The target was a bacterial DUF302 domain-containing protein. Its site combined helical surfaces with adjoining strands and loops, and the binder was an antibody Fv. Every structure and binding outcome described here was predicted by computation, not measured.

Target sequence: MNQLYVREAQGSVDVTGLRLEAAVQAHKFGVIGVIDLKGKMAEKGVAFDNECRIFEVCNPVRAKQVLTKDMRIATALPCRIAVYEEGGKVKVATLLPTETLRLFAVPELEPVAQEIETEIKAMIDEATRG

Starting Fv: VH: EVQLQESGPSLVKPSQTLSLTCSVTGDFFFPPSISWIRKFPGNKLEYMGYINSQGSTYYHPSLKSRISITRDTSKNQYYLQLNSVTTEDTATYYCARALLYYWGQGTSVTVSS VL: DIVLTQSPATLSVTPGDSVSLSCRASQSIGSALHWYQQKSHESPRLLIKYASTLMSGIPSRFSGSGSGTDFTLSINSVETEDFGMYFCQQPLTVLLTFGGGTKLEIK

Computed backbone of the complex, before any changes:
Amino acid sequence: MNQLYVREAQGSVDVTGLRLEAAVQAHKFGVIGVIDLKGKMAEKGVAFDNECRIFEVCNPVRAKQVLTKDMRIATALPCRIAVYEEGGKVKVATLLPTETLRLFAVPELEPVAQEIETEIKAMIDEATRG
Amino acid sequence: EVQLQESGPSLVKPSQTLSLTCSVTGDFFFPPSISWIRKFPGNKLEYMGYINSQGSTYYHPSLKSRISITRDTSKNQYYLQLNSVTTEDTATYYCARALLYYWGQGTSVTVSS
Amino acid sequence: DIVLTQSPATLSVTPGDSVSLSCRASQSIGSALHWYQQKSHESPRLLIKYASTLMSGIPSRFSGSGSGTDFTLSINSVETEDFGMYFCQQPLTVLLTFGGGTKLEIK
């Protein structure tokens, strides 16, 4: 529960994805990949009724900051933001960067994790508020 | 700061193809999504479509049969191609980023014999 | 399509007047409405995002209000640099649409 940040969006998954991409760029991050899970399952003959897209977002400077301290953090990168349908609503969610980095027990990175988390929350708020 | 600049011919003959370039310059790590918008005489704006950060496109339904939006990320250039133009395509053409938060300067195109 | 209707088409005022511009949506769009200014020979500039959020660098005399279908852009004490075109725009659907604009001109 306290490990996730979740917000309800005011538009389709398509529009919410565009809003999220714009917010990511406004915060000097980039979308380095998008995984369309519904589409991928359909390609393999597995029907799934709900849209689910995973946005991989990255800021190279931030990535360098955390990897310089501990390369094992690569297993938690890039940050992932999901845009998906659930219960007739569109939602945007992420695992909190502070919770994720806590797994590596590198306390000097807590301020960086908090800064990244503030940015990611703002991106999600921008994508969903409206 | 990221800047957008449209370029291309100011005059195109009917039935020809309109080709425009949006050049993206400035400090950015990843290619942005780019939209194209045009403003007709009389100040009406029309959203034409986009190419997103992954290279996927969306086109206005009325233009879908004759529009193409492409890009060359190695040159940071984005391209609009509109086929079979008529005088009704006379407009100022803009590229924009961040879901229309920031617009280029625009380039005026007249379609005339 | 989500149709945005702006009124009035033209608004003639004297500098110092306070004014309100209207945008009405054909269906509820929540707060998903942006306001743009376009002065002569310039590109559009985003003033207000999501009905009421003022963009950085925009003077505080500009404000926005409304939700659902009825939206208002307000300018407190119009200055000479404010004359030009004002457009509303909805980013709720991928077919982004604009209002027809309101021309703010000197009386």

Numbering runs sequentially along each chain. Binder residues carry the label VH or VL, and unlabelled residues belong to the target. At the start, VH Phe29 and VH Phe30 lay against Pro60 and Ile32, respectively, while VH Ser33 and VH Ser53 hydrogen-bonded to Glu21. VH Leu99 covered Leu18 and Arg19. Each variant was built on, and compared with, the best design so far, called the working design.

The first variant changed VL isoleucine 29 to valine, in CDR-L1, where the isoleucine grazed Gln10. Predicted affinity held steady, and the replacement was not kept. Valine only brushed Gln10 and Gly130, suggesting that this side chain contributed little directly.

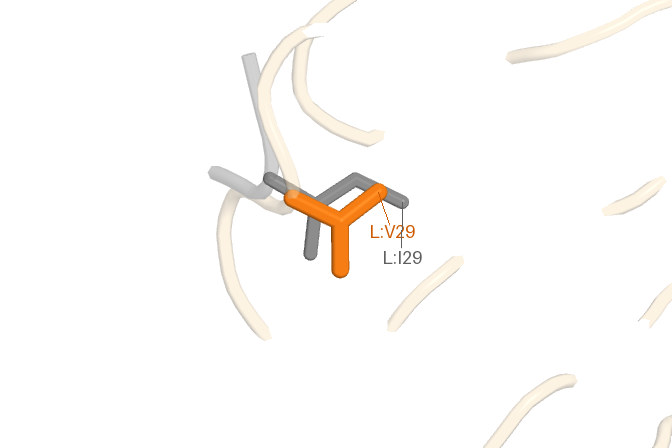
VL isoleucine 29 to valine, with no target residue near enough to draw; close-ups show old side chains in gray, new ones in orange and target residues in blue. The close-ups each come from a single predicted structure, whose polar contacts are dashed; the discussion ignores those that don't recur across predictions.

In CDR-L3, VL Thr93 made only slight contact with Val15. Changing VL threonine 93 to valine strengthened the modelled interaction, and this became the working design. Valine remained peripheral, near Ser12 and Val15, but the backbones of VH Ala98 and VH Leu99 gained hydrogen bonds to Arg19. Exchanging a hydroxyl for a methyl may have helped indirectly, by reseating the loops.

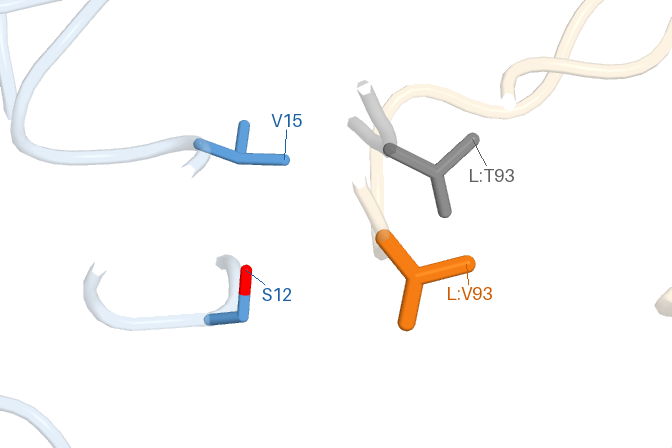
VL threonine 93 to valine, with Ser12 and Val15.

Next came VH tyrosine 101 to threonine, replacing a CDR-H3 ring that rested on Arg19. Predicted affinity fell sharply. Threonine made no lasting contact, and Arg19 traded its hydrogen bonds to the CDR-H3 backbone for an interaction with VL Tyr50. The ring had probably held the arginine in place.

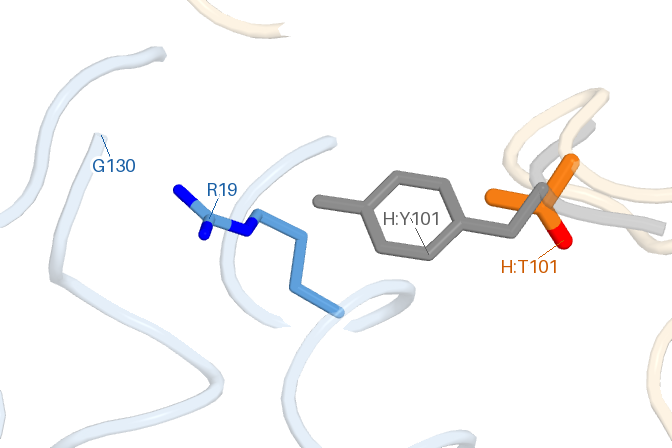
VH threonine in place of tyrosine 101, with Arg19 and Gly130.

Another variant changed VH tyrosine 101 to arginine, exchanging the ring on Arg19 for a long, positive side chain. It was predicted to bind worse. The new arginine found no stable partner, and Arg19 again switched to VL Tyr50. Length apparently could not substitute for an aromatic face.

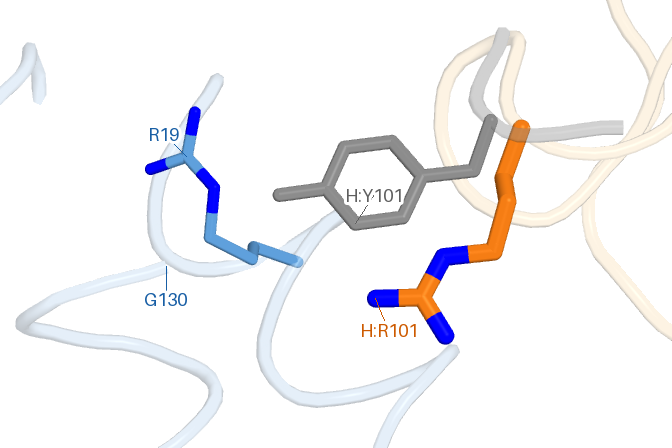
VH tyrosine 101 to arginine, with Arg19 and Gly130.

VH phenylalanine 29 to leucine, in CDR-H1, was combined with VH alanine 98 to tyrosine. In the working design, the phenylalanine lay against Lys28 and the alanine's backbone bonded to Arg19. This variant ranked far lower. No reliable binding arrangement emerged, so neither the lost ring nor the added bulk could be singled out.

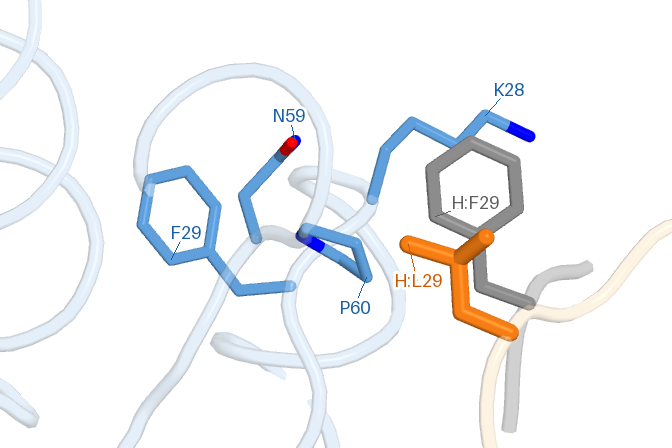
VH phenylalanine 29 to leucine, with the target's Lys28, Phe29, Asn59 and Pro60.

VH glutamine 54 to asparagine shortened a CDR-H2 residue that hydrogen-bonded to the Val31 backbone and lay along Gly33 and Val34. Predicted binding was weaker. Asparagine retained only the Val34 contact, and VH Leu99 lost its bond to Arg19. The shorter amide probably could not reach the strand's backbone.

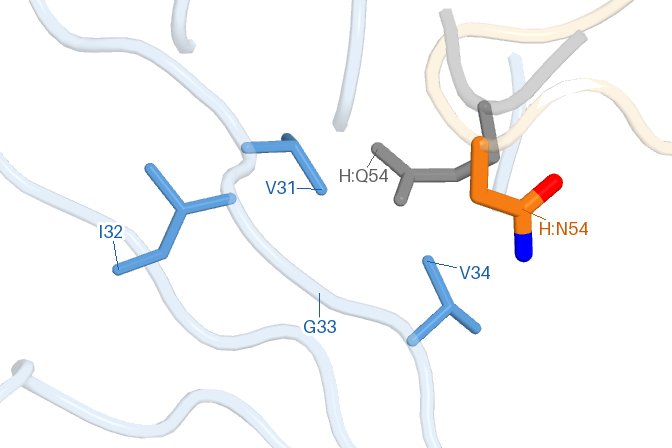
VH glutamine 54 to asparagine, beside the stretch from Val31 to Val34.

Changing VH tyrosine 101 to alanine reduced the side chain on Arg19 to a methyl group. The modelled interaction became much weaker. Alanine had no persistent contact, and the CDR-H3 backbone again released Arg19. A new hydrogen bond from VL Ser31 to Gln10 evidently did not compensate.

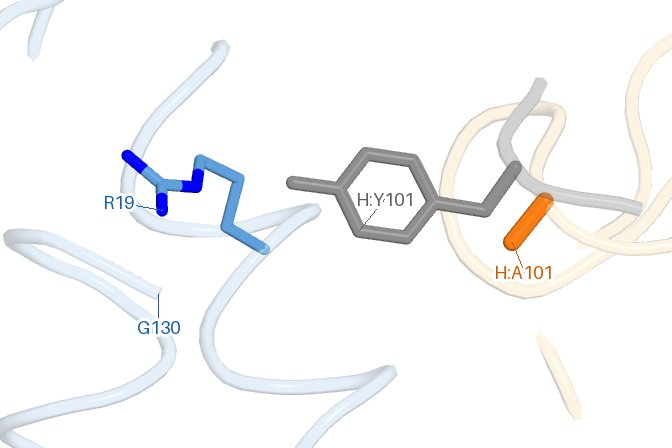
VH tyrosine 101 to alanine, with Arg19 and Gly130.

With VH tyrosine 101 to lysine, a flexible amine replaced the ring against Arg19. The variant ranked lower. Lysine failed to engage the target, and Arg19 turned to VL Tyr50 once more. Since small, uncharged residues had fared worse still, loss of the ring explained the series better than charge repulsion did.

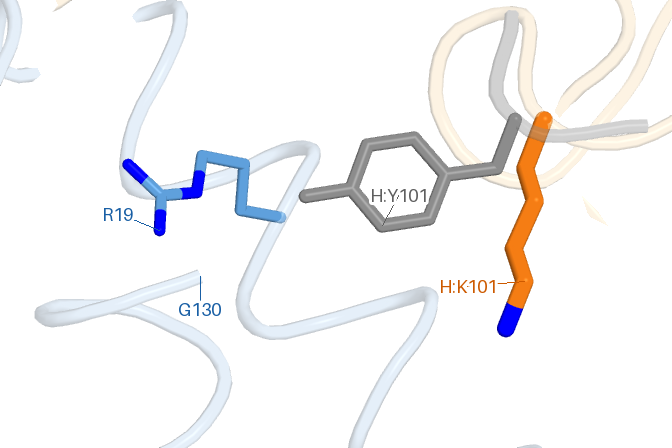
VH tyrosine 101 to lysine, with Arg19 and Gly130.

VH glutamine 54 to asparagine was then paired with VL valine 94 to tyrosine. The glutamine had contacted Val31, Gly33 and Val34, and the CDR-L3 valine had touched Asp14. Predicted affinity dropped steeply, and the complex could not be modelled with confidence. Asparagine alone had cost less, so the tyrosine probably added harm, perhaps through crowding.

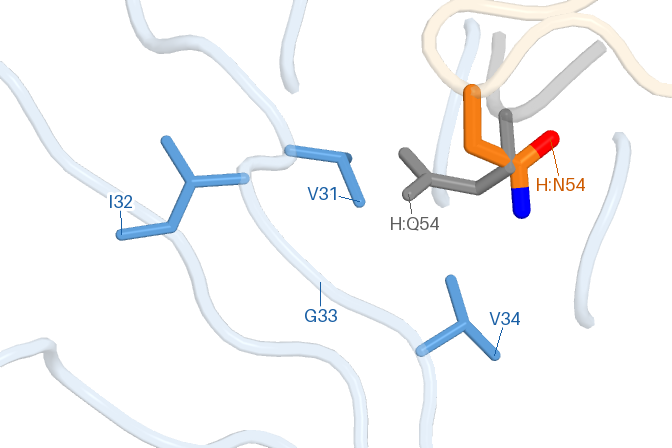
VH glutamine 54 to asparagine from the paired variant, with Val31 through Val34.

In CDR-H2, VH tyrosine 50 to methionine replaced a ring lying on Leu18. The variant was predicted to bind worse. Methionine still touched Leu18, but VH Leu99 lost its bond to Arg19, and VL Lys49 and VL Tyr50 let go of Gly130. The rigid ring may have helped position the whole Fv.

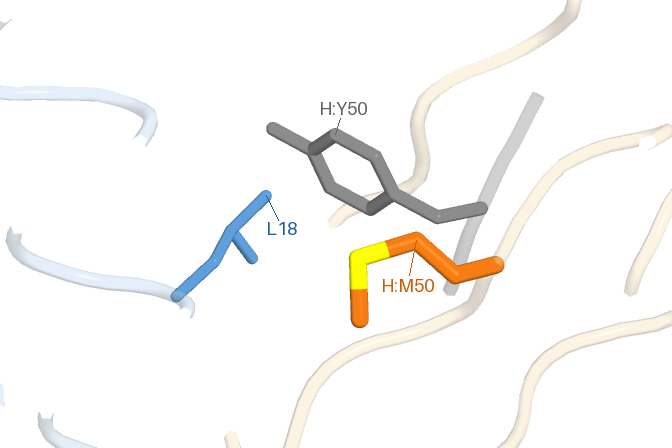
VH tyrosine 50 to methionine, with Leu18.

VL alanine 32 to phenylalanine, in CDR-L1, came together with VL proline 91 to leucine, in CDR-L3. Both old residues skimmed Gln10, and the proline also skimmed Val15. Predicted affinity rose, and the pair entered the working design.

The Fv shifted on the target. VL Phe32 lay against Gln10, Arg19 and Arg129, while VL Leu91 pressed on Arg19 and hydrogen-bonded to it through its backbone. Glu126 gained a hydrogen bond from VH Tyr101 and a salt bridge with VL Lys49, although some VH bonds, including that of VH Gln54 to Val31, disappeared. The larger side chains probably filled loose space around Arg19, but their separate contributions were not established.

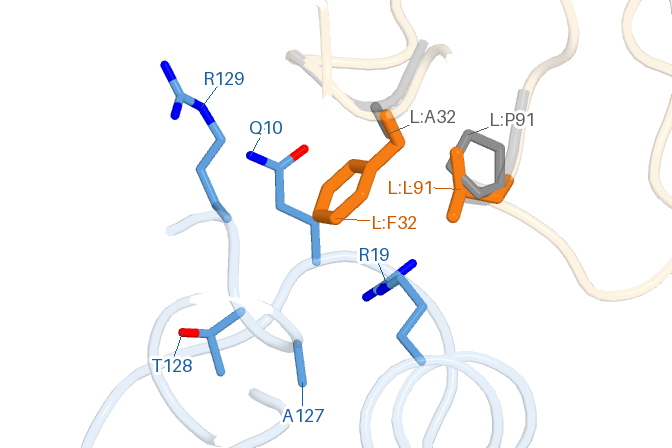
VL alanine 32 to phenylalanine and VL proline 91 to leucine, with the old binder laid onto the new pose near Gln10, Arg19 and Arg129.

VH tyrosine 101 to histidine altered a residue that now hydrogen-bonded to Glu126. The modelled interaction weakened. Histidine made no consistent contact, presumably because its smaller ring lacked the reach of tyrosine and its hydroxyl.

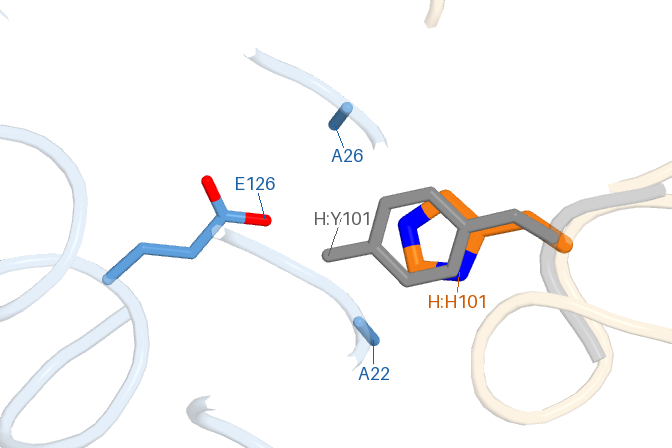
VH tyrosine 101 to histidine, with Ala22, Ala26 and Glu126.

VL phenylalanine 32 to aspartate put a negative charge where the ring met Gln10, Arg19 and Arg129. Predicted binding was far weaker. Aspartate formed a salt bridge with Arg19, but it lost the ring's other contacts, and VL Tyr50 and VL Leu91 stopped packing against that arginine. Broad coverage seemed to matter more here than complementary charge.

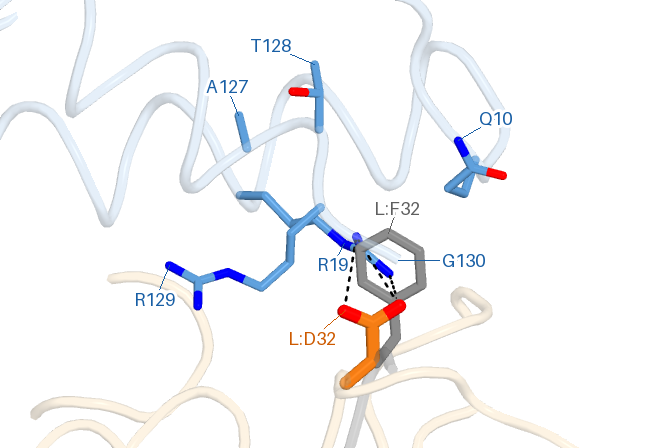
VL phenylalanine 32 to aspartate, with Gln10, Arg19 and Ala127 through Gly130.

The next variant joined VH serine 53 to arginine, in CDR-H2, with VL tyrosine 50 to valine, in CDR-L2. The serine had bonded to Glu21, and the tyrosine had rested on Arg19 and Glu126. Predicted affinity fell a long way. The new arginine lay on Val31 without pairing with Glu21, and the valine touched Arg129 instead of the tyrosine's partners. Either change could have been responsible.

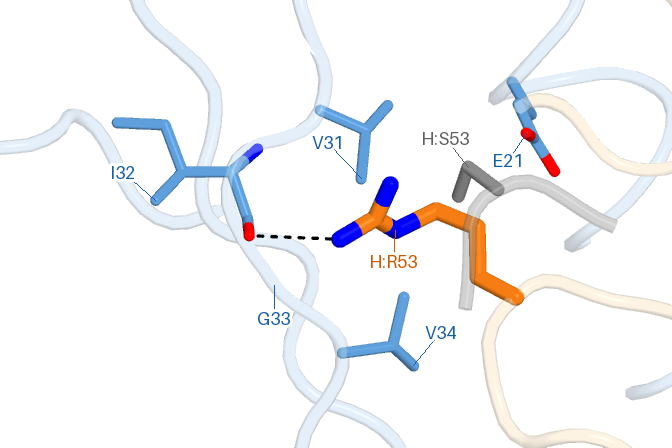
VH serine 53 to arginine, with Glu21 and Val31 through Val34.

VL glycine 30 to tyrosine added a ring to CDR-L1, where glycine had scarcely reached Gln10. The ranking stayed about the same, and so did the working design. Tyrosine packed against Gln10 and hydrogen-bonded to it, and VH Gln54 regained its bond to Val31. Why these additions brought no predicted benefit was unclear.

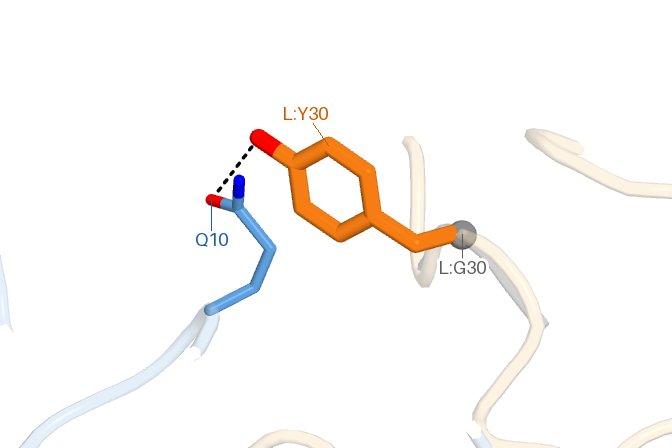
VL glycine 30 to tyrosine, with Gln10.

VH asparagine 52 to aspartate accompanied VL glycine 30 to tryptophan. The old residues had made only glancing contact with Glu21 and Gln10, respectively. Predicted binding was essentially unchanged, and neither replacement was kept. Tryptophan covered Gln10 and Gly130, while aspartate brought a like charge near Glu21. The effects may have cancelled, or both may have been small.

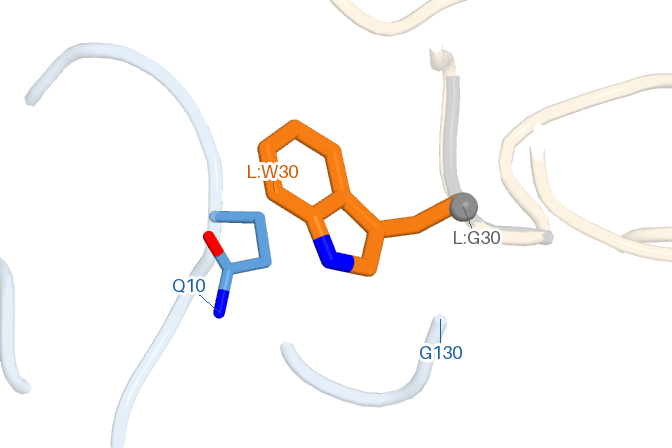
VL glycine 30 to tryptophan, with Gln10 and Gly130.

VH serine 53 to glycine removed the hydroxyl that bonded to Glu21. This variant was predicted to bind better and became the working design. Glycine had no steady contact of its own, but VH Phe30 gained one with Val31, and VH Ser33 still held Glu21. Extra room or backbone freedom may have let the neighboring loop settle onto the strand.

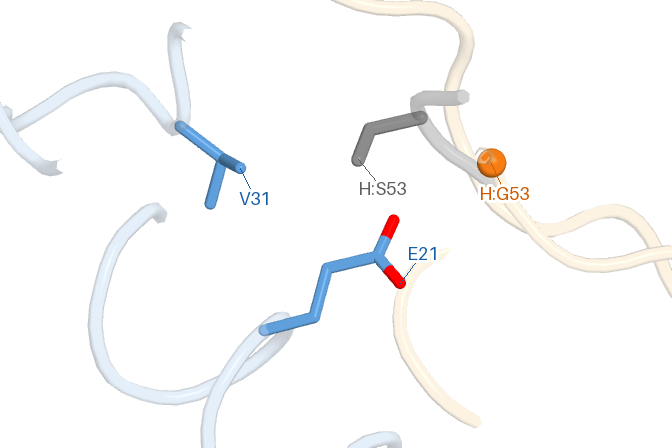
VH serine 53 to glycine, with Glu21 and Val31.

That design was the best overall, with a confidently modelled interface and far stronger predicted binding than the start. It carried VL threonine 93 to valine, VL alanine 32 to phenylalanine, VL proline 91 to leucine and VH serine 53 to glycine.

Final Fv: VH: EVQLQESGPSLVKPSQTLSLTCSVTGDFFFPPSISWIRKFPGNKLEYMGYINGQGSTYYHPSLKSRISITRDTSKNQYYLQLNSVTTEDTATYYCARALLYYWGQGTSVTVSS VL: DIVLTQSPATLSVTPGDSVSLSCRASQSIGSFLHWYQQKSHESPRLLIKYASTLMSGIPSRFSGSGSGTDFTLSINSVETEDFGMYFCQQLLVVLLTFGGGTKLEIK

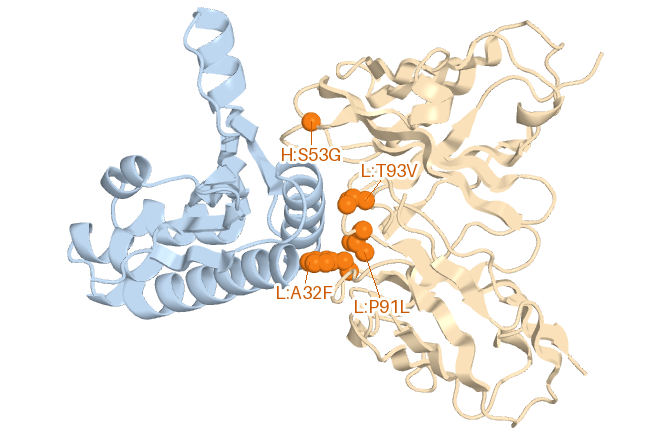
The final complex, with the target in pale blue, the binder in pale orange and side chains that differ from the start as orange spheres.

The predictions favored surrounding Arg19 with aromatic and aliphatic side chains, supplied by VL Phe32, VL Tyr50, VL Leu91 and VH Leu99, and offering it a backbone hydrogen bond. They preferred tyrosine at VH 101 to every alternative tried, and in the final model it touched Ala22 and shared Glu126 with VL Lys49. Tyrosine at VH 50 suited Leu18, glutamine at VH 54 suited the strand, and valine at VL 93 and glycine at VH 53 appeared to help indirectly. VH Phe29 and VH Phe30 covered the Ile32 region, and VH Ser33 bonded to Glu21, though none of these was varied alone.

The models argued against giving up the rings at VH 50, VH 101 or VL 32, even for a salt bridge, and against shortening VH Gln54 to asparagine. Tyrosine at VH 98 or VL 94 and arginine at VH 53 were suspect, but were seen only in combinations. Large rings at VL 30 added contacts without improving predicted affinity.